Interviewer: The target is the mannitol-specific phosphotransferase enzyme IIA component from Actinomycetes, or possibly one domain of it: MSEILSRDLIIASGTASTKEDAIREAGGLLVRAGAVSEEYVDAMVEREHTVSTFMGNHLAIPHGTNEAKEKIAHSAISLVRYANPIDWGDGNPVRIVAGIAGVNNEHLTILSKIAIIFSDEDEAQKLLDAPDADGIYHILEGVNAE

The starting design is a 73-residue minibinder: SDDEAEEKLIKALKNFMKKVEKKHGKNKKAVKRVLRVLKFLKREVKVDGPDSEQVQQELKKFIKKLEKMLKKL

This is the structural model for those sequences.
């Protein structure tokens, strides 16, 4: 079974400064890994407008619409950390953007694992303070072990 | 399979709730964050996941439990 999160899917210092650009940066990692098409990234942006994916503790978890699920080749998570908070709307600061693609109803399990980790303030802070992408990967590798 | 993914989700949620009660049961801010997560997941299951009665019931059960805990805090 292939890992849903790998080192190649993590950017420790993202460059986007707006919500849409951050979603596209995280989605771009999924495209480069071969997990999704560009159309899925467009769907991720569209989905965010319906109901925000802000989860608290600086986390957003953009993912595509039901219609875009056929554009997913395999399950994957991307993660981009930002040095400066991005305004996710309503005064909600985001520094971690986790892009989610899931096949065969794996979507909700993947979303749940990430959201659960970030519900713990201590774990969220460890990700924000991690020195680099390898540090981020090691904090999140428990997602692959469950 | 859909059944396998559903079982994994339910197991993860049960383990998560045990940890929350043990580690964060006295922390009002932490309970509020967990409640937000569970409400988000309940919405996502309805919109984007398998429409499983079992998953919905587990989420509803945990949400009610956290709401009770929050009232005591």
């Amino acid at each position: 079974m292939s890992e849903i999160l790998s080192r190649d899917l993590i950017i420790a210092s993202g460059t986007a400064s707006t919500k849409e650009d951050a979603i596209r940066e995280a989605g771009g990692l999924l495209v480069r890994a071969g997990a999704v098409s560009e159309e899925y990234v467009d769907a991720m942006v569209e989905r965010e407008h319906t109901v925000s994916t802000f989860m608290g503790n600086h986390l957003a978890i953009p993912h595509g619409t039901n219609e875009a699920k056929e554009k997913i080749a395999h399950s994957a998570i991307s993660l981009v950390r930002y040095a400066n908070p991005i305004d996710w709307g309503d005064g909600n600061p985001v520094r971690i953007v986790a892009g989610i693609a899931g096949v065969n109803n794996e979507h909700l399990t993947i979303l749940s694992k990430i959201a659960i980790i970030f519900s713990d303030e201590d774990e969220a802070q460890k990700l924000l303070d991690a020195p680099d992408a390898d540090g981020i990967y090691h904090i999140l590798e428990g997602v692959n072990a469950e | 399979s859909d059944d396998e993914a559903e079982e994994k989700l339910i197991k993860a949620l049960k383990n998560f709730m045990k940890k929350v009660e043990k580690k964060h049961g006295k922390n009002k801010k932490a309970v509020k964050r967990v409640l937000r997560v569970l409400k988000f997941l309940k919405r996502e299951v309805k919109v984007d996941g398998p429409d499983s009665e079992q998953v919905q019931q587990e989420l509803k059960k945990f949400i009610k439990k956290l709401e009770k805990m929050l009232k005591k805090l």

Where do they meet?

Designer: The binder's second helix lies across the target's hydrophobic Met55, Ile61, Leu108 and Ala115, while its first helix reaches Asn105 and Ile116. Polar target residues, including Arg47, His63 and Asn66, border this patch. Every structure and binding change here is computed, and none is measured.

Interviewer: In which direction does binding move with leucine in place of the binder's Asp2?

Designer: Asp2, in the first helix, hydrogen-bonds to target Asn105. Predicted binding moves neither way. Leucine only grazes Asn105, which suggests the bond is dispensable. The starting design remains the parent sequence, on which the next variant is built.

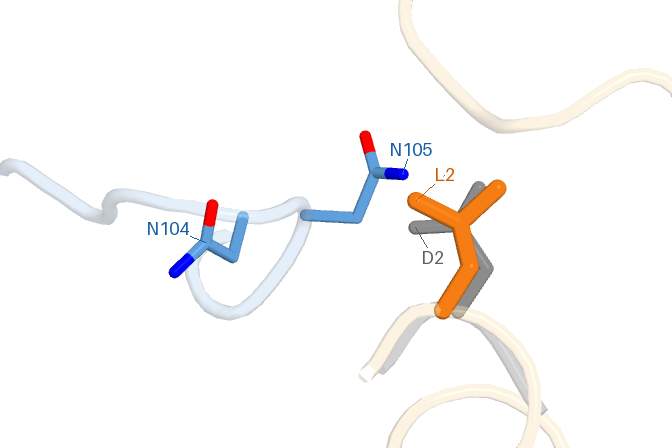
Leucine in place of Asp2, with the old side chain gray, the new one orange, and target Asn104 and Asn105 blue. In every panel, a dashed line is a polar contact in that particular model; a bond that most other predictions lack is treated as absent in the text.

Interviewer: What's the verdict on isoleucine in place of Leu41?

Designer: Leu41, in the second helix, rests against target Ser112. The prediction is favorable: stronger binding. Isoleucine keeps that contact and adds target Ile116, which binder Val37 now also meets. Branching nearer the backbone probably fits this surface better. Ile41 joins the parent sequence.

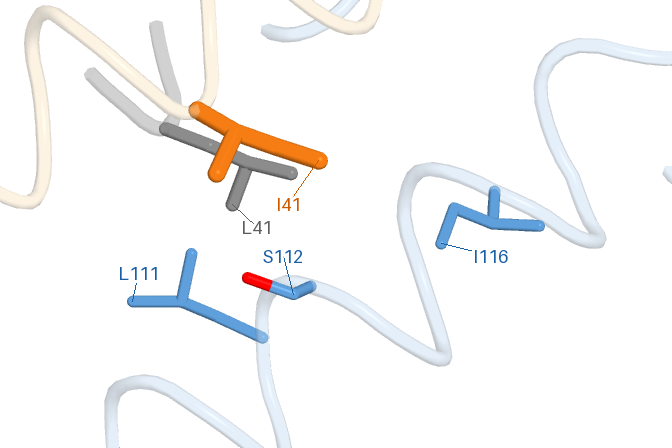
Isoleucine in place of Leu41, beside target Leu111, Ser112 and Ile116.

Interviewer: Is affinity gained or lost with proline in place of Val37, isoleucine in place of Val47 and leucine in place of Asp48?

Designer: Along the second helix, Val37 contacts target Ala115 and Ile116, Val47 brushes target Arg47 and Asn66, and Asp48 forms a salt bridge with that arginine. The variant loses predicted affinity and is dropped. Pro37 trades target Ile116 for Ser119, Ile47 skims Asn66, and Leu48 meets Asn66 and Leu108 without the salt bridge. Helix distortion or the lost charge could be responsible, but these changes cannot be separated.

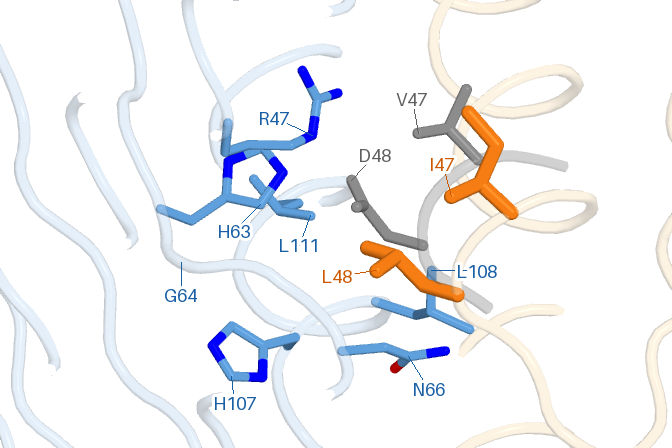
Leucine in place of Asp48 and isoleucine in place of Val47, near target Arg47, Asn66 and Leu108.

Interviewer: Is binding preserved, improved or reduced with asparagine in place of Ser1, tryptophan in place of Phe40 and valine in place of Glu44?

Designer: Ser1, at the binder's tip, grazes target Asn104. In the second helix, Phe40 lies on target Met55 and Ile61, while Glu44 pairs with target Arg47, hydrogen-bonds to His63 and touches Leu111. Predicted binding is improved. Trp40 spreads over target Thr53, Phe54, Met55, Leu111 and Ala115, and hydrogen-bonds to the Phe54 backbone. Val44 retains the Leu111 contact, and Asn1 stays marginal. The larger ring may help, though the credit belongs to the group. All three carry forward.

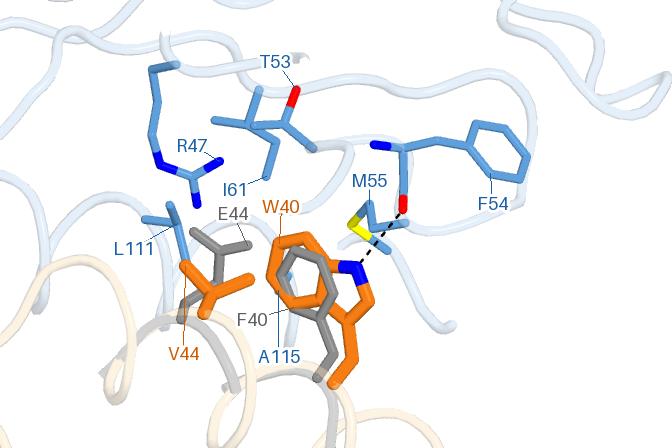
Tryptophan in place of Phe40 and valine in place of Glu44, near target Arg47, Phe54, Met55 and Leu111.

Interviewer: Which way does binding go with serine in place of Leu9?

Designer: Leu9, in the first helix, leans on target Leu108. Modelled binding improves. The binder shifts, with Ser9 against target Asn105 and its backbone hydrogen-bonded to Thr109, while binder Phe16 gains target Lys113 and Glu146. A smaller side chain may let the helix settle more favorably. Ser9 is kept.

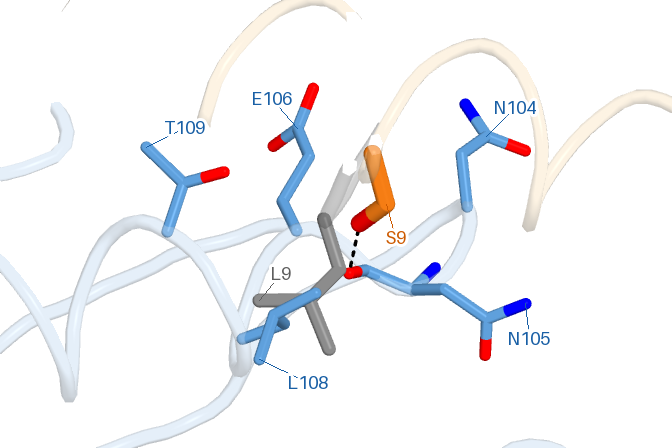
Serine in place of Leu9, near target Asn105, Leu108 and Thr109, with the old binder laid onto the new pose.

Interviewer: What's the verdict on methionine in place of Leu38?

Designer: Leu38, in the second helix, just reaches target Ile116. The prediction is indifferent: no real change. Methionine sits more fully against Ile116, but contacts elsewhere come and go, perhaps cancelling out. Leu38 stays.

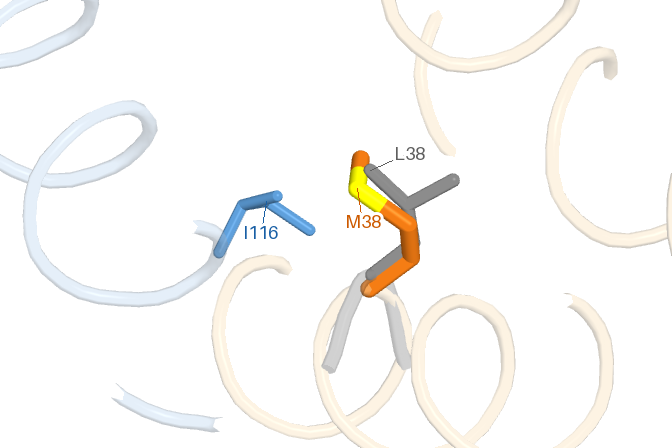
Methionine in place of Leu38, beside target Ile116.

Interviewer: Does threonine in place of Ser9 gain or lose affinity?

Designer: Ser9 contacts target Asn105 and Thr109. The variant is predicted to lose affinity. Threonine hydrogen-bonds to the Thr109 backbone and side chain but leaves Asn105. Its extra methyl group may be awkward where the helix approaches so closely, and serine stays.

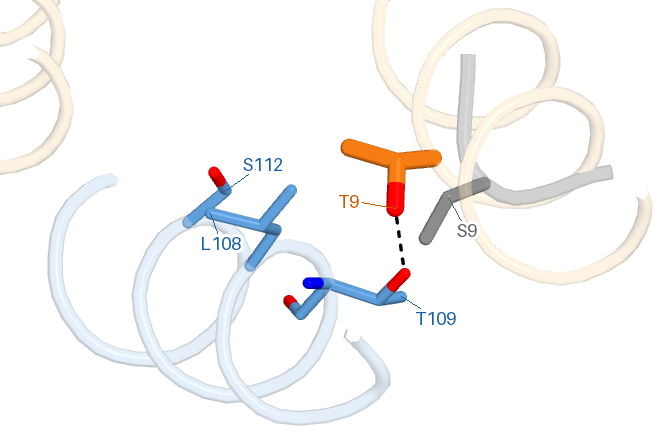
Threonine in place of Ser9, near target Leu108, Thr109 and Ser112, with the old binder laid onto the new pose.

Interviewer: How does binding fare with methionine in place of Val47?

Designer: Binder Val47, near the second helix's end, nestles against target Arg47, Thr50 and Val51. Computed binding is greatly reduced. Methionine keeps only Val51, and binder Ile41 loses target Leu111. A compact, branched side chain seems to suit this spot better than a long, flexible one. Valine remains.

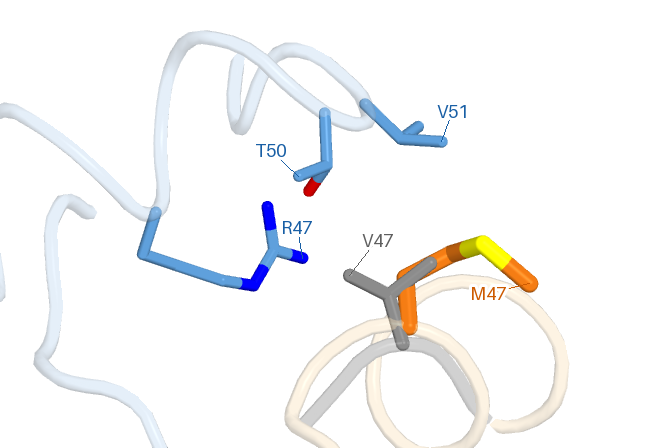
Methionine in place of Val47, beside target Arg47, Thr50 and Val51.

Interviewer: Which way does binding move with leucine in place of Ala5, alanine in place of Ser9 and isoleucine in place of Leu13?

Designer: On the first helix, Ala5 meets target Asn104, Ser9 meets Asn105 and Thr109, and Leu13 meets Leu108. Predicted binding deteriorates sharply. The binder cannot be placed reliably, so no new contacts explain the result and no single change takes the blame. The parent sequence stands.

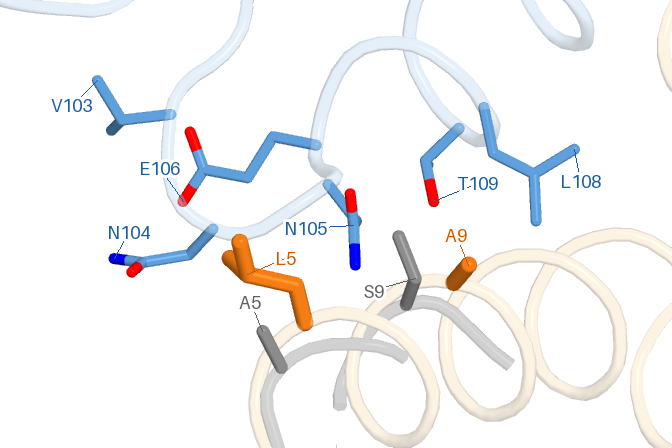
Alanine in place of Ser9 and leucine in place of Ala5, laid onto the earlier pose near target Asn104, Asn105 and Thr109.

Interviewer: What's the binding verdict on valine in place of Trp40?

Designer: Trp40 now covers target Thr53, Phe54, Met55, Ile61 and Ala115. The prediction is very unfavorable: much weaker binding. Valine reaches only Met55 and cannot make the ring's hydrogen bond. It is probably too small for this broad patch, so tryptophan stays.

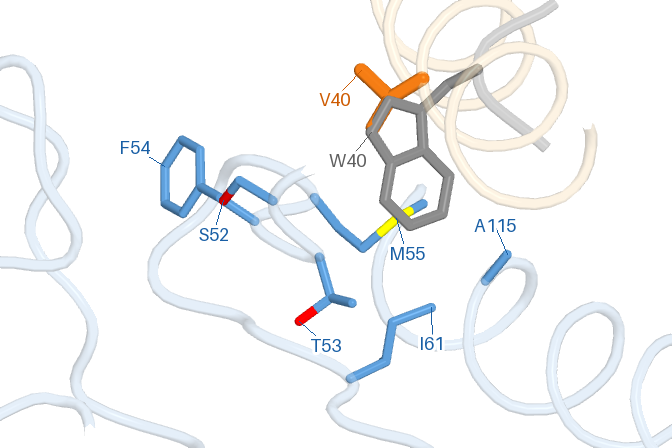
Valine in place of Trp40, near target Thr53, Phe54, Met55, Ile61 and Ala115.

Interviewer: Is affinity gained or lost with threonine in place of Ile41?

Designer: Ile41 sits among target Leu111, Ser112, Ala115 and Ile116. A large loss of affinity is predicted. The variant has no trustworthy placement, so the explanation rests on chemistry alone: threonine keeps the branching, but is smaller and would bring a hydroxyl into largely nonpolar surroundings. Isoleucine is retained.

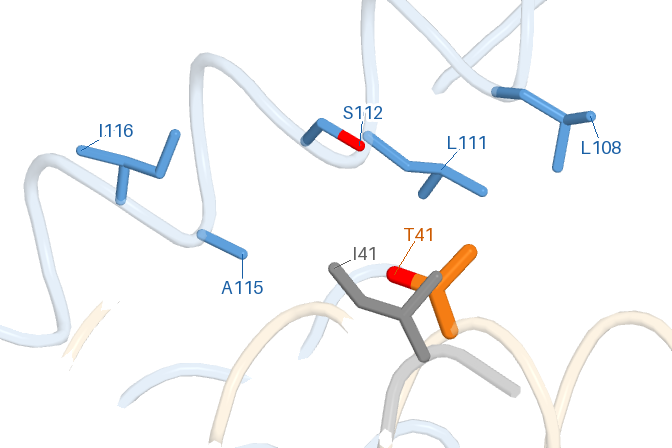
Threonine in place of Ile41, near target Leu111, Ser112, Ala115 and Ile116.

Interviewer: Is binding preserved, improved or reduced with tyrosine in place of Leu38?

Designer: Leu38 has only its glancing contact with target Ile116. Predicted binding is preserved. Even tyrosine merely skims target Ser112 and Ile116. Together with the methionine result, that suggests a tolerant position at the interface's edge. The parent sequence is unchanged.

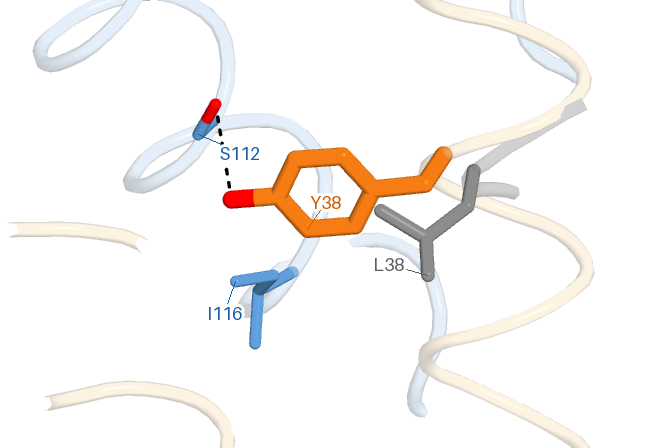
Tyrosine in place of Leu38, beside target Ser112 and Ile116.

Interviewer: Does binding move up or down with glutamate in place of Ala12?

Designer: Ala12, in the first helix, lightly touches target Thr109. No directional change is predicted. Glutamate rests on Thr109 and forms a salt bridge with target Lys113. Such a pair may barely repay the cost of shedding water and fixing flexible side chains. Alanine stays.

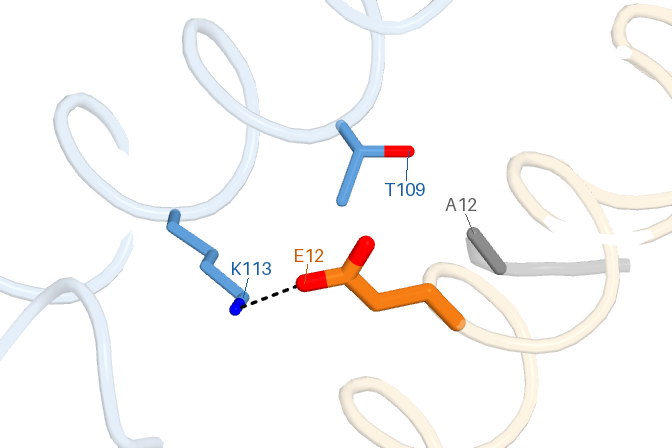
Glutamate in place of Ala12, beside target Thr109 and Lys113.

Interviewer: What's the verdict on alanine in place of Val37?

Designer: Val37 lies against target Ala115 and Ile116. The verdict is strongly unfavorable, with much weaker binding expected. Alanine keeps Ala115 but loses Ile116, and some first-helix contacts disappear too. Valine's bulk probably helps seat the whole binder, and it is kept.

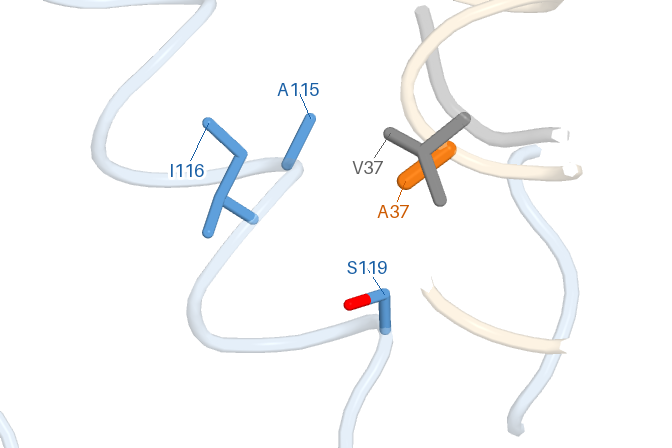
Alanine in place of Val37, near target Ala115, Ile116 and Ser119.

Interviewer: Does tyrosine in place of Pro50 gain or lose affinity?

Designer: Pro50, in the loop after the second helix, has no consistent target contact in the parent sequence. The variant gains predicted affinity. Tyrosine lies against target Thr65, Asn66 and His107, and binder Asp48 gains a hydrogen bond to His107. The ring appears to extend the interface enough to outweigh Trp40 losing its contact and hydrogen bond with target Phe54. Tyr50 carries forward.

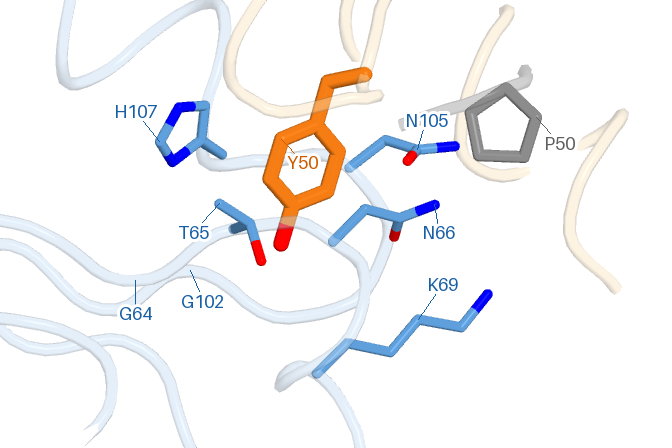
Tyrosine in place of Pro50, near target Thr65, Asn66 and His107, with the old binder laid onto the new pose.

Interviewer: Is binding preserved, improved or reduced with proline in place of Phe16?

Designer: Phe16, in the first helix, contacts target Lys113, Ile116, Ile117 and Glu146. Modelled binding is severely reduced. Proline only brushes Ile116. It removes the ring and may also bend the helix, either of which could explain the loss. Phenylalanine remains.

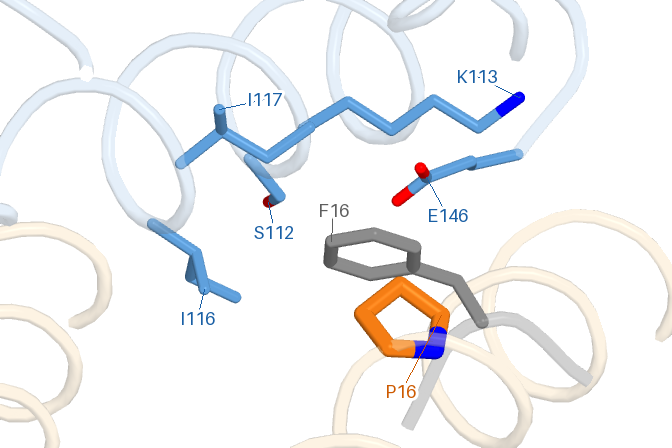
Proline in place of Phe16, near target Lys113, Ile116, Ile117 and Glu146.

Interviewer: Which way does binding go with asparagine in place of Ser9, isoleucine in place of Met17 and asparagine in place of Arg33?

Designer: In the first helix, Ser9 hydrogen-bonds with target Asn105 and Thr109, and Met17 grazes Ile116. Arg33, in the second, hydrogen-bonds to target Ser119 and the Ile116 backbone, and forms a salt bridge with Asp120. Predicted binding deteriorates greatly. Asn9 adds hydrogen bonds and Ile17 remains peripheral, but Asn33 keeps only Ser119, while binder Trp40 and Ile41 both lose target Ala115. Losing arginine's reach or crowding position 9 might be responsible, though neither is isolated. The variant is set aside.

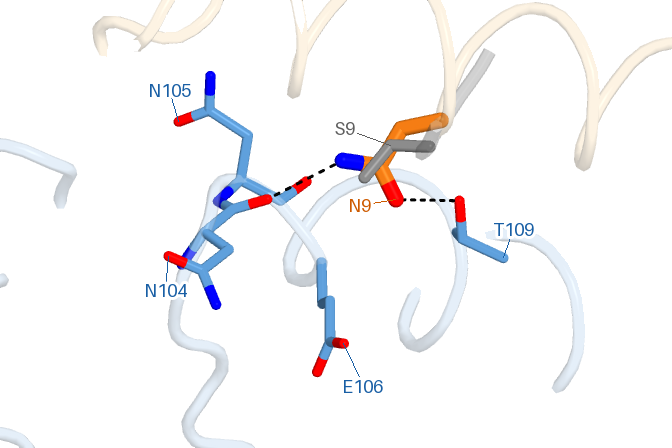
Asparagine in place of Ser9, near target Asn104, Asn105, Glu106 and Thr109.

Interviewer: Which design comes out best overall?

Designer: The one carrying Asn1, Ser9, Trp40, Ile41, Val44 and Tyr50: NDDEAEEKSIKALKNFMKKVEKKHGKNKKAVKRVLRVLKWIKRVVKVDGYDSEQVQQELKKFIKKLEKMLKKL

Its predicted binding is far better than the starting design's, and its interface is modelled with confidence.

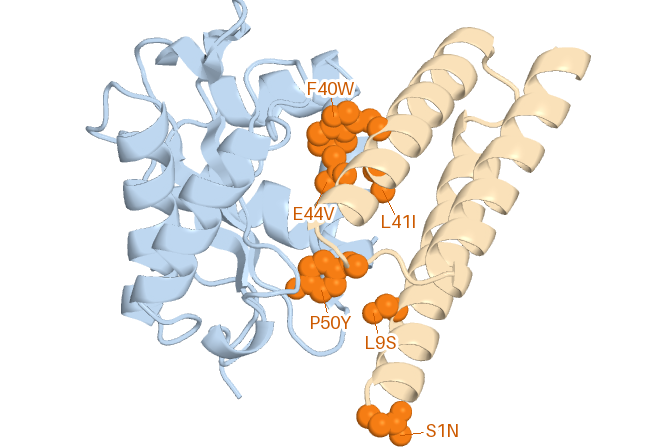
The final complex, with the target pale blue, the binder pale orange and side chains that differ from the start as orange spheres.

Interviewer: What does this target want from a binder?

Designer: The predictions favor a closely fitted hydrophobic face on the second helix. That means a large aromatic at binder position 40 over target Met55 and Ile61, isoleucine at 41 and valine at 37 against target Ala115 and Ile116, and compact valine at 47 beside target Val51.

Around that core, they favor phenylalanine at binder position 16, little serine at 9, and tyrosine at 50 reaching target Thr65, Asn66 and His107. Binder Arg33 and Asp48 pair with target Asp120 and Arg47, although their individual worth is untested. Positions 2, 12 and 38 tolerate the changes tried without benefiting.

The predictions argue against shrinking 37 or 40, making 41 polar, putting methionine at 47, enlarging 9 or placing proline in the contacting helices. Extra hydrogen bonds or salt bridges do not by themselves secure better predicted binding, and the fit of each side chain appears to matter more.